The surface this binder covers is a patch of short strands and the loops around them, mixing nonpolar side chains, exposed backbone and several arginines. It belongs to a recombinase zinc beta ribbon domain-containing protein from Micromonosporaceae, and the sequence here may be just one domain of it.

The target: MGIMVTAQPRGSRSDPYFLRGLLYCGERRLVPVYSARSARYYACPNLRCRRLLVLAEEIEQLVWGRYVQLNADAADTVSRDRRRDALLTVLQGVRIGASLNDLDFSWRD

The starting binder, a helical miniprotein: GLELFVDEQYENFLMGLPEIKEEDAKKLRAIPEKEAKKYLAEFLDKHGEEIFEDLEEISDKYHGDPEKQKKEEQKLLRKKGLKFVLKALKKQ

Folding the sequences together gives this model.
Amino acid sequence: MGIMVTAQPRGSRSDPYFLRGLLYCGERRLVPVYSARSARYYACPNLRCRRLLVLAEEIEQLVWGRYVQLNADAADTVSRDRRRDALLTVLQGVRIGASLNDLDFSWRD
Amino acid sequence: GLELFVDEQYENFLMGLPEIKEEDAKKLRAIPEKEAKKYLAEFLDKHGEEIFEDLEEISDKYHGDPEKQKKEEQKLLRKKGLKFVLKALKKQ
């Protein structure tokens, strides 16, 4: 399943959600939200989604890990606050399948 | 999934009790945790689409200000969750 290419804002040093607008569950784009205790989540707006809340650090580690795996030399010099800009050069989006072990990456041409 | 989000709403519910009339807070405080979570699951099932639309608007508006985003999300969720549970109690 393809992900529609959408204009994505550049990374913001004050925005901790570096995957904002890049994560999907089915056809629904995940929404960055905070928990009552200020833990960060990406939330699926589909109420029937058994996952519903994705812990932001967990999915961010998985996606960044994939970037590092494919771009090791470039990744070595990227600080956390620059990760979004780096990802945007190569990534259109990530679809989460049945579990977080089932990620479908849509890479830019 | 939904269980985690219900757990989060229960925390919001408890944190919101000092912000309402003591008369209402007393009634809400008396509800056992399991029963309150049942009402909050109903809240999410009935109003979740509207809630996520509101959360997305807050996220878009305050994406550069994490503290403001957190504050506005908590304010929204506490207010609507408490109101729903209080209304559900009155229908018993």
């Amino acid at each position: 399943m393809g992900i529609m290419v959408t204009a994505q804002p550049r990374g913001s040093r004050s925005d901790p959600y570096f995957l904002r607008g890049l994560l999907y569950c089915g056809e629904r784009r995940l929404v960055p939200v905070y928990s009552a205790r200020s833990a960060r989540y990406y939330a699926c707006p589909n109420l029937r989604c058994r996952r519903l809340l994705v812990l932001a650090e967990e999915i961010e580690q998985l996606v960044w890990g994939r970037y590092v795996q494919l771009n090791a030399d470039a990744a070595d010099t990227v600080s956390r606050d620059r990760r979004r800009d780096a990802l945007l050069t190569v990534l259109q989006g990530v679809r989460i399948g049945a579990s977080l072990n089932d990620l479908d990456f849509s890479w830019r041409d | 999934g939904l269980e985690l989000f219900v757990d989060e709403q229960y925390e919001n519910f408890l944190m919101g009790l000092p912000e309402i009339k003591e008369e209402d807070a007393k009634k809400l405080r008396a509800i056992p945790e399991k029963e309150a979570k049942k009402y909050l699951a109903e809240f999410l099932d009935k109003h979740g689409e509207e809630i996520f639309e509101d959360l997305e608007e807050i996220s878009d508006k305050y994406h550069g200000d994490p503290e403001k985003q957190k504050k506005e999300e908590q304010k929204l969720l506490r207010k609507k969750g408490l109101k729903f549970v209080l209304k559900a109690l009155k229908k018993q």

Every structure and binding effect that follows comes from computation, not measurement. Swaps are always made in the binder, on the best design so far, which to begin with is the starting one.

Tell me, does swapping glutamate 73 to phenylalanine compromise binding?

Prediction: Yes, severely. Glu73, in the binder's fourth helix, lies against the target's Val33 and Tyr34 and hydrogen bonds to the Tyr34 backbone. The variant has no reliable bound structure. A phenyl ring cannot make that bond, which suggests the exposed strand needs a polar partner.

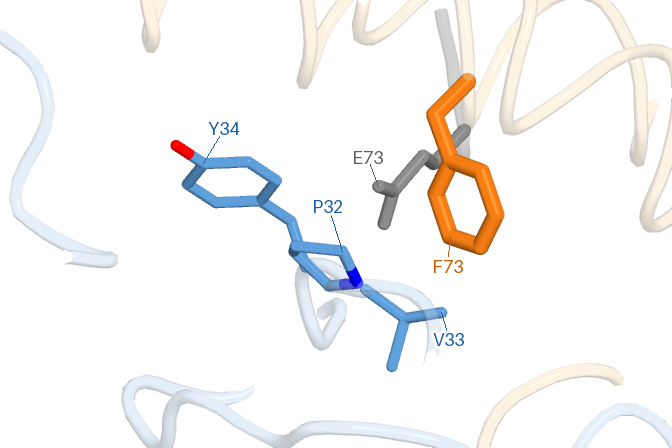
Glutamate 73 to phenylalanine near the target's Pro32, Val33 and Tyr34, with the old side chain gray, the new one orange and target residues blue. Each close-up shows one of several predicted models, with close polar atoms joined by dashes; the discussion ignores those that don't recur across predictions.

What is the net effect on binding of phenylalanine 52 to aspartate together with glutamine 74 to valine?

Prediction: A large net loss. Phe52, in the third helix, rests on the target's Ala43, Pro45, Leu47 and Leu52, while Gln74, in the fourth, only grazes its Ser35 and Ala36. No dependable complex emerges. A charge on that greasy patch is the likelier culprit, but the swaps are not separated.

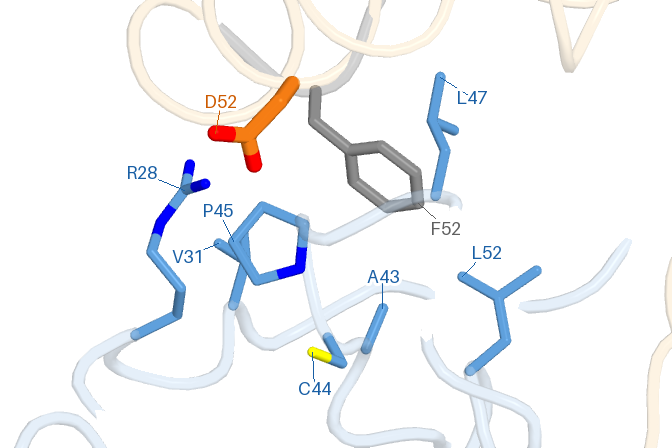
Phenylalanine 52 to aspartate, laid onto the earlier design's pose, near the target's Ala43, Pro45, Leu47 and Leu52.

How does phenylalanine 5 to methionine affect the thermodynamic favourability of binding?

Prediction: It drops sharply. Phe5, in the first helix, sits against the target's Leu52 and Leu53, and with methionine the binder's placement becomes uncertain. Both side chains are nonpolar, so perhaps this particular design relies on the ring's broad, rigid face.

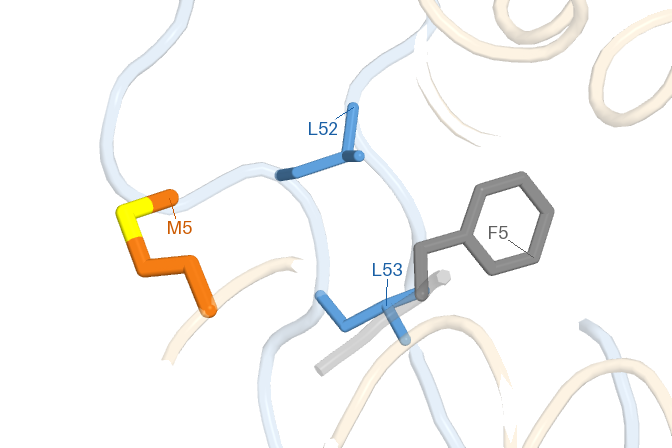
Phenylalanine 5 to methionine, laid onto the earlier design's pose, beside the target's Leu52 and Leu53.

Is the variant with leucine 2 to alanine and glutamate 8 to glutamine predicted to bind more strongly?

Prediction: No, it appears to bind more weakly. Both sites are in the first helix. Leu2 leans on the target's Leu52, which the shorter alanine only brushes. Gln8 keeps the contact with the target's Ser35 but lacks Glu8's hydrogen bond to the Ala36 backbone. Either loss could matter.

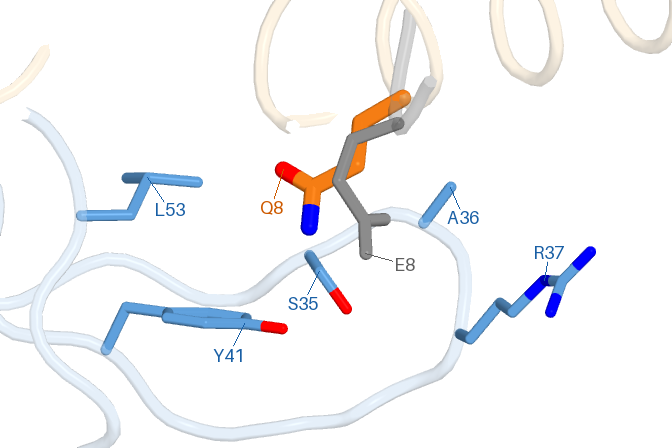
Glutamate 8 to glutamine near the target's Ser35, Ala36 and Arg37.

Could you check whether phenylalanine 52 to tyrosine gives the target a stronger partner?

Prediction: No, a far weaker one. Tyrosine adds only a hydroxyl to the ring lying on the target's Ala43, Pro45, Leu47 and Leu52, yet no trustworthy binding arrangement remains. The patch may have neither room nor a hydrogen-bonding partner for that group.

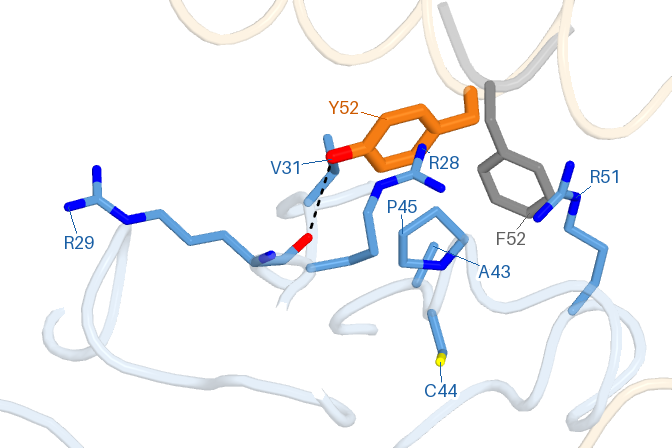
Phenylalanine 52 to tyrosine near the target's Val31, Ala43, Cys44 and Pro45.

Pick the word for binding after phenylalanine 5 to alanine plus glutamate 56 to tyrosine: stronger or weaker?

Prediction: Much weaker. Alanine removes the ring that meets the target's Leu52 and Leu53. Tyrosine removes the charge with which Glu56, in the third helix beside the target's Val31, pairs with Arg29. The complex is no longer well defined, and the blame cannot be divided.

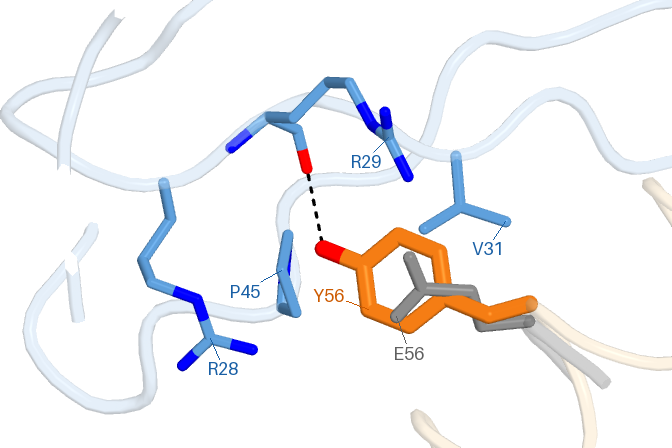
Glutamate 56 to tyrosine near the target's Arg28, Arg29 and Val31.

Tell me whether phenylalanine 5 to tryptophan, with methionine 15 to glutamate, compromises binding.

Prediction: Yes, it does. Trp5 keeps the target's Leu53 but trades Leu52 for Leu47. Met15, in the first helix, skims the target's Ala36, whereas Glu15 finds no lasting partner. Elsewhere the binder's Glu8 gains a bond to the Arg37 backbone, Phe52 reaches Cys44 and His63 reaches Asp15, but Glu56 loses its salt bridge to Arg29. New contacts need not add up to a better design.

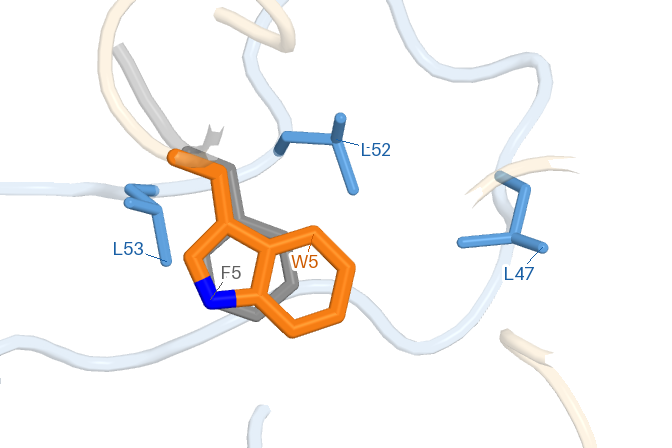
Phenylalanine 5 to tryptophan beside the target's Leu47, Leu52 and Leu53.

What is the net effect on binding of methionine 15 to phenylalanine?

Prediction: A large net loss. The variant settles into no convincing position on the target. Since Met15 hardly meets the target's Ala36, the contacts do not explain so large an effect.

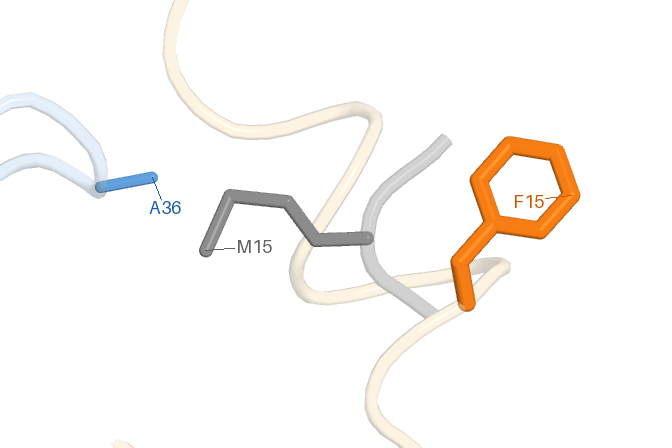
Methionine 15 to phenylalanine beside the target's Ala36.

How is the favourability of binding affected by glutamate 11 to aspartate together with leucine 55 to glutamate?

Prediction: It falls steeply. Glu11, in the first helix, touches the target's Ala36 and forms a salt bridge with Arg37; Leu55, in the third, covers its Val33. The variant cannot be placed with confidence. Aspartate may be too short for the bridge, glutamate may be too polar for the valine, or both.

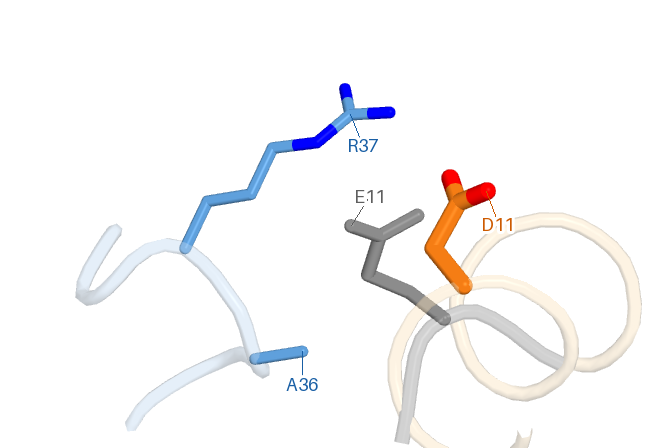
Glutamate 11 to aspartate, laid onto the earlier design's pose, near the target's Ala36 and Arg37.

Is glutamate 8 to glutamine, on its own, predicted to make binding stronger?

Prediction: No, it appears weaker. Gln8 hydrogen bonds to the target's Ser35, and the binder's Glu11 gains packing against Arg37, but the bond to the Ala36 backbone is gone again. So this swap is costly even with Leu2 intact, plausibly because a carboxylate is the better acceptor for a backbone NH.

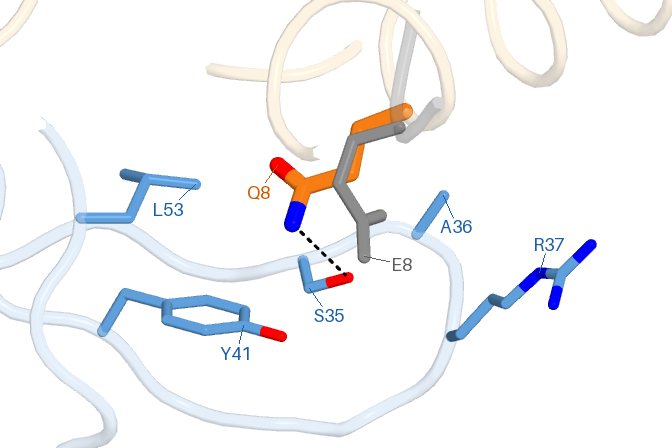
Glutamate 8 to glutamine among the target's Ser35, Ala36, Arg37 and Tyr41.

Could you check whether glutamate 49 to isoleucine gives the target a stronger partner?

Prediction: No, a much weaker one. Glu49, in the third helix, makes a salt bridge with the target's Arg28, and with isoleucine no credible complex is found. Losing an acid beside an arginine-rich surface is a reasonable explanation.

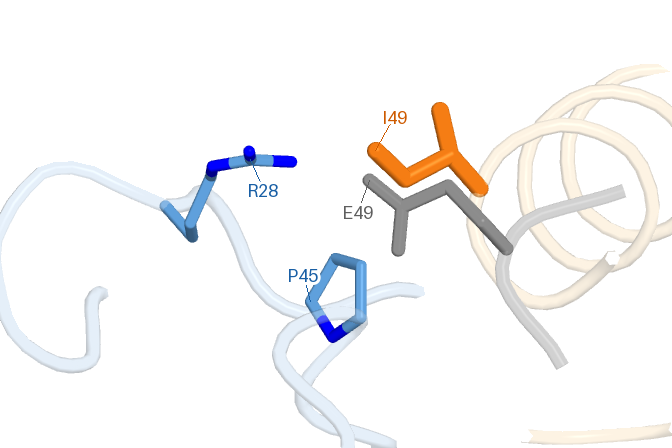
Glutamate 49 to isoleucine near the target's Arg28 and Pro45.

Stronger or weaker: which describes binding after glutamate 8 to tyrosine plus phenylalanine 52 to leucine?

Prediction: Weaker. Tyr8 spreads over the target's Tyr34, Ser35 and Ala36, and bonds to the backbone of Tyr34 instead of Ala36. Leu52 in the binder keeps the target's Pro45 and Leu47 but lets go of its Ala43 and Leu52. The Glu56 bridge to the target's Arg29 also disappears. The result fits a preference for glutamate at position 8, without isolating it.

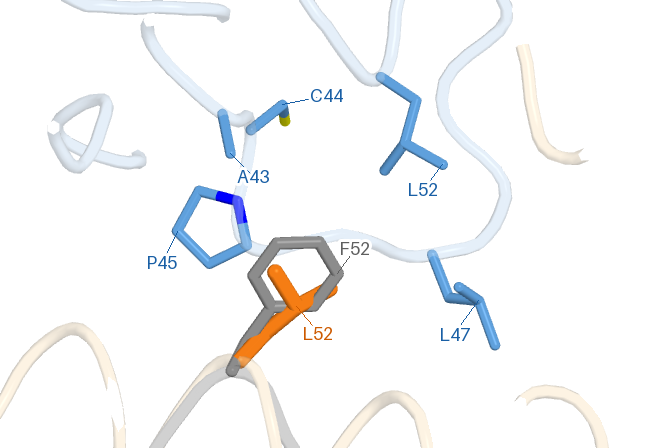
Phenylalanine 52 to leucine near the target's Ala43, Pro45, Leu47 and Leu52.

Tell me whether asparagine 12 to histidine, with phenylalanine 52 to methionine, compromises binding.

Prediction: It doesn't; it strengthens it. Asn12, in the first helix, scarcely reaches the target's Ala36, while His12 rests against it. Met52 holds the target's Pro45 and Leu47, giving up Ala43 and Leu52, and the binder's Leu2 also slips off that leucine. Methionine keeps the same partners as leucine did, so the gain may come from its flexibility or from the histidine; neither is tested alone. Both swaps are carried forward.

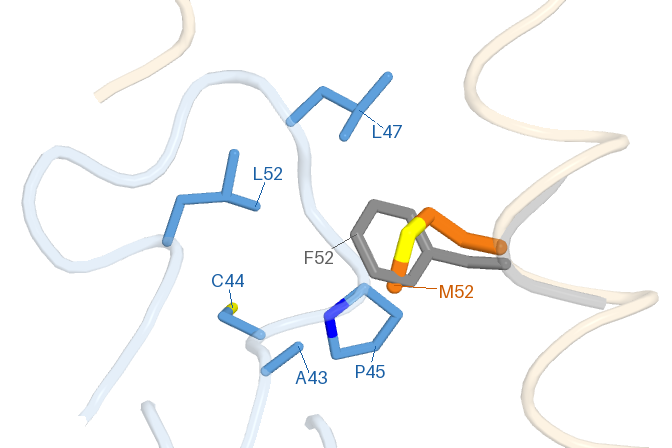
Phenylalanine 52 to methionine near the target's Ala43, Pro45, Leu47 and Leu52.

What is the net effect on binding when the best design so far takes histidine 63 to alanine?

Prediction: A net gain. In the loop between the third and fourth helices, Ala63 touches the target's Arg20 just as His63 does, and the binder's Pro66 loses contact with the target's Ser14. The contacts give no clear reason, though a small side chain may sit more easily beside the arginine. Ala63 is kept.

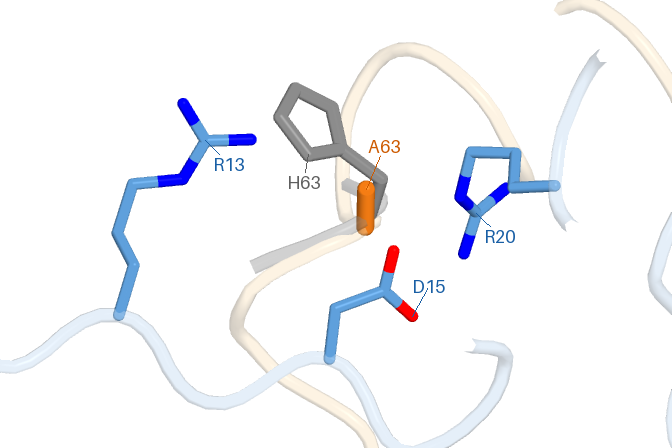
Histidine 63 to alanine near the target's Arg13, Asp15 and Arg20.

How does glutamate 73 to glutamine affect the favourability of binding?

Prediction: It goes up. Gln73 packs less against the target's Val33 and Tyr34, but hydrogen bonds to the backbones of both Pro32 and Tyr34. An amide can donate as well as accept, which probably suits a strand edge better than a carboxylate, and far better than phenylalanine. The binder's Ser59 gives up a bond to the Pro32 backbone, while His12 gains one to the Ala36 backbone, Gln69 to Arg20 and Gln74 to the Ser35 backbone. Gln73 joins the best design so far.

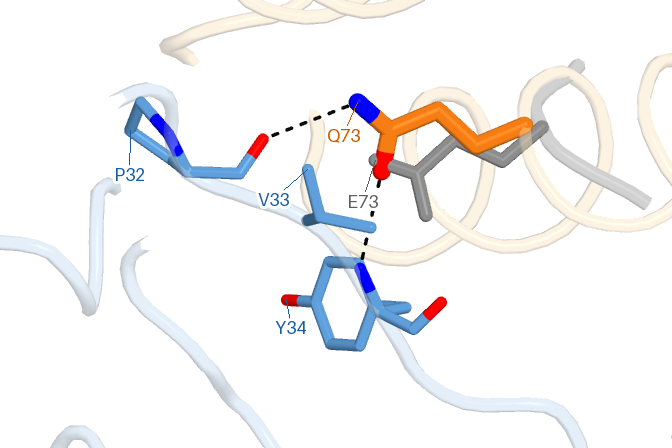
Glutamate 73 to glutamine along the target's Pro32, Val33 and Tyr34.

Is the leucine 2 to tyrosine variant predicted to bind more strongly?

Prediction: No, it appears comparable. Leu2 by now only grazes the target's Leu47 and Leu52, and tyrosine does likewise while also brushing Cys49. The position seems too peripheral for extra bulk to matter, and leucine stays.

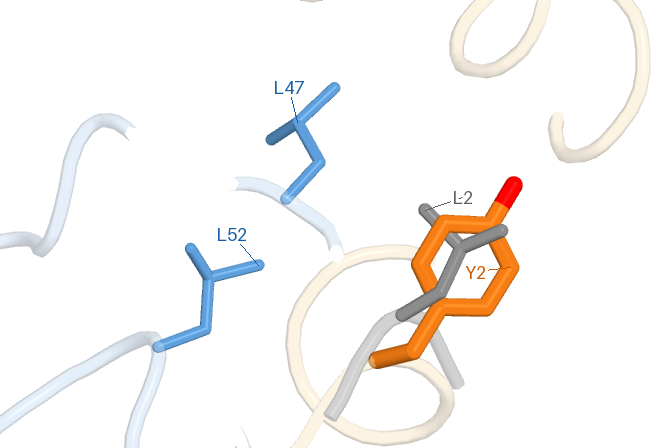
Leucine 2 to tyrosine near the target's Leu47 and Leu52.

Could you check whether phenylalanine 5 to methionine, made in the present design, gives the target a stronger partner?

Prediction: No, a roughly equivalent one. Phe5 now covers the target's Leu47, Leu52 and Leu53; Met5 keeps only Leu53, while the binder's Glu56 regains its salt bridge with Arg29. The same swap was very damaging in the starting design, so an interface improved elsewhere may depend less on this ring. Phe5 stays.

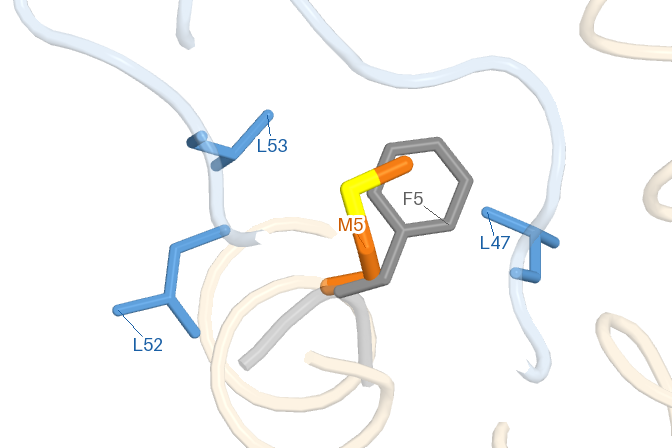
Phenylalanine 5 to methionine beside the target's Leu47, Leu52 and Leu53.

The best design overall carries asparagine 12 to histidine, phenylalanine 52 to methionine, histidine 63 to alanine and glutamate 73 to glutamine. It is predicted to bind far better than the start, with a confidently modelled interface.

Its sequence: GLELFVDEQYEHFLMGLPEIKEEDAKKLRAIPEKEAKKYLAEFLDKHGEEIMEDLEEISDKYAGDPEKQKKEQQKLLRKKGLKFVLKALKKQ

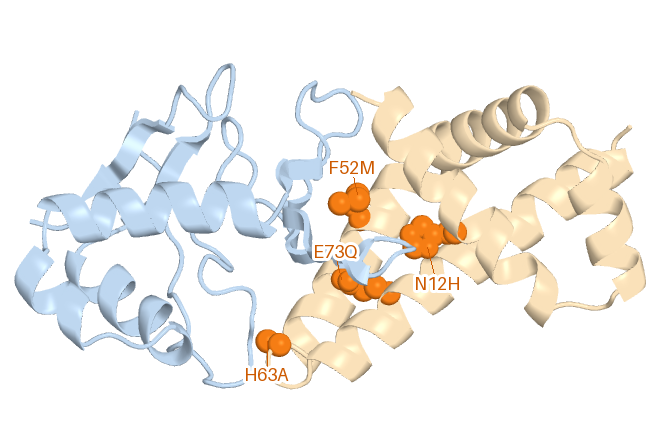
The whole final complex, with the target pale blue, the binder pale orange and side chains that differ from the start as orange spheres.

So what does this target want? Along its stretch from Pro32 to Ala36, the predictions favor polar side chains that bond to exposed backbone: glutamine at binder position 73, supported by Gln69 and Gln74, and glutamate at 8. They favor nonpolar cover for the greasy parts, with Met52 on the target's Val31, Pro45 and Leu47, Leu55 on its Val33, and Phe5 on its leucines, where methionine serves equally only in the improved design. His12 fits against the target's Ala36, though its benefit is shared with Met52 and cannot be separated.

Near the target's arginines, the predictions favor keeping Glu11 for Arg37, and a small alanine at 63 beside Arg20, which the binder's Ser59 and Gln69 hold by hydrogen bonds. Glu49 also looks worth keeping, although its bridge to Arg28 is not among the final contacts. They disfavor phenylalanine at 15 or 73, tyrosine at 52, glutamine at 8 and isoleucine at 49, and, on the evidence of paired swaps only, acids at the nonpolar positions 52 and 55.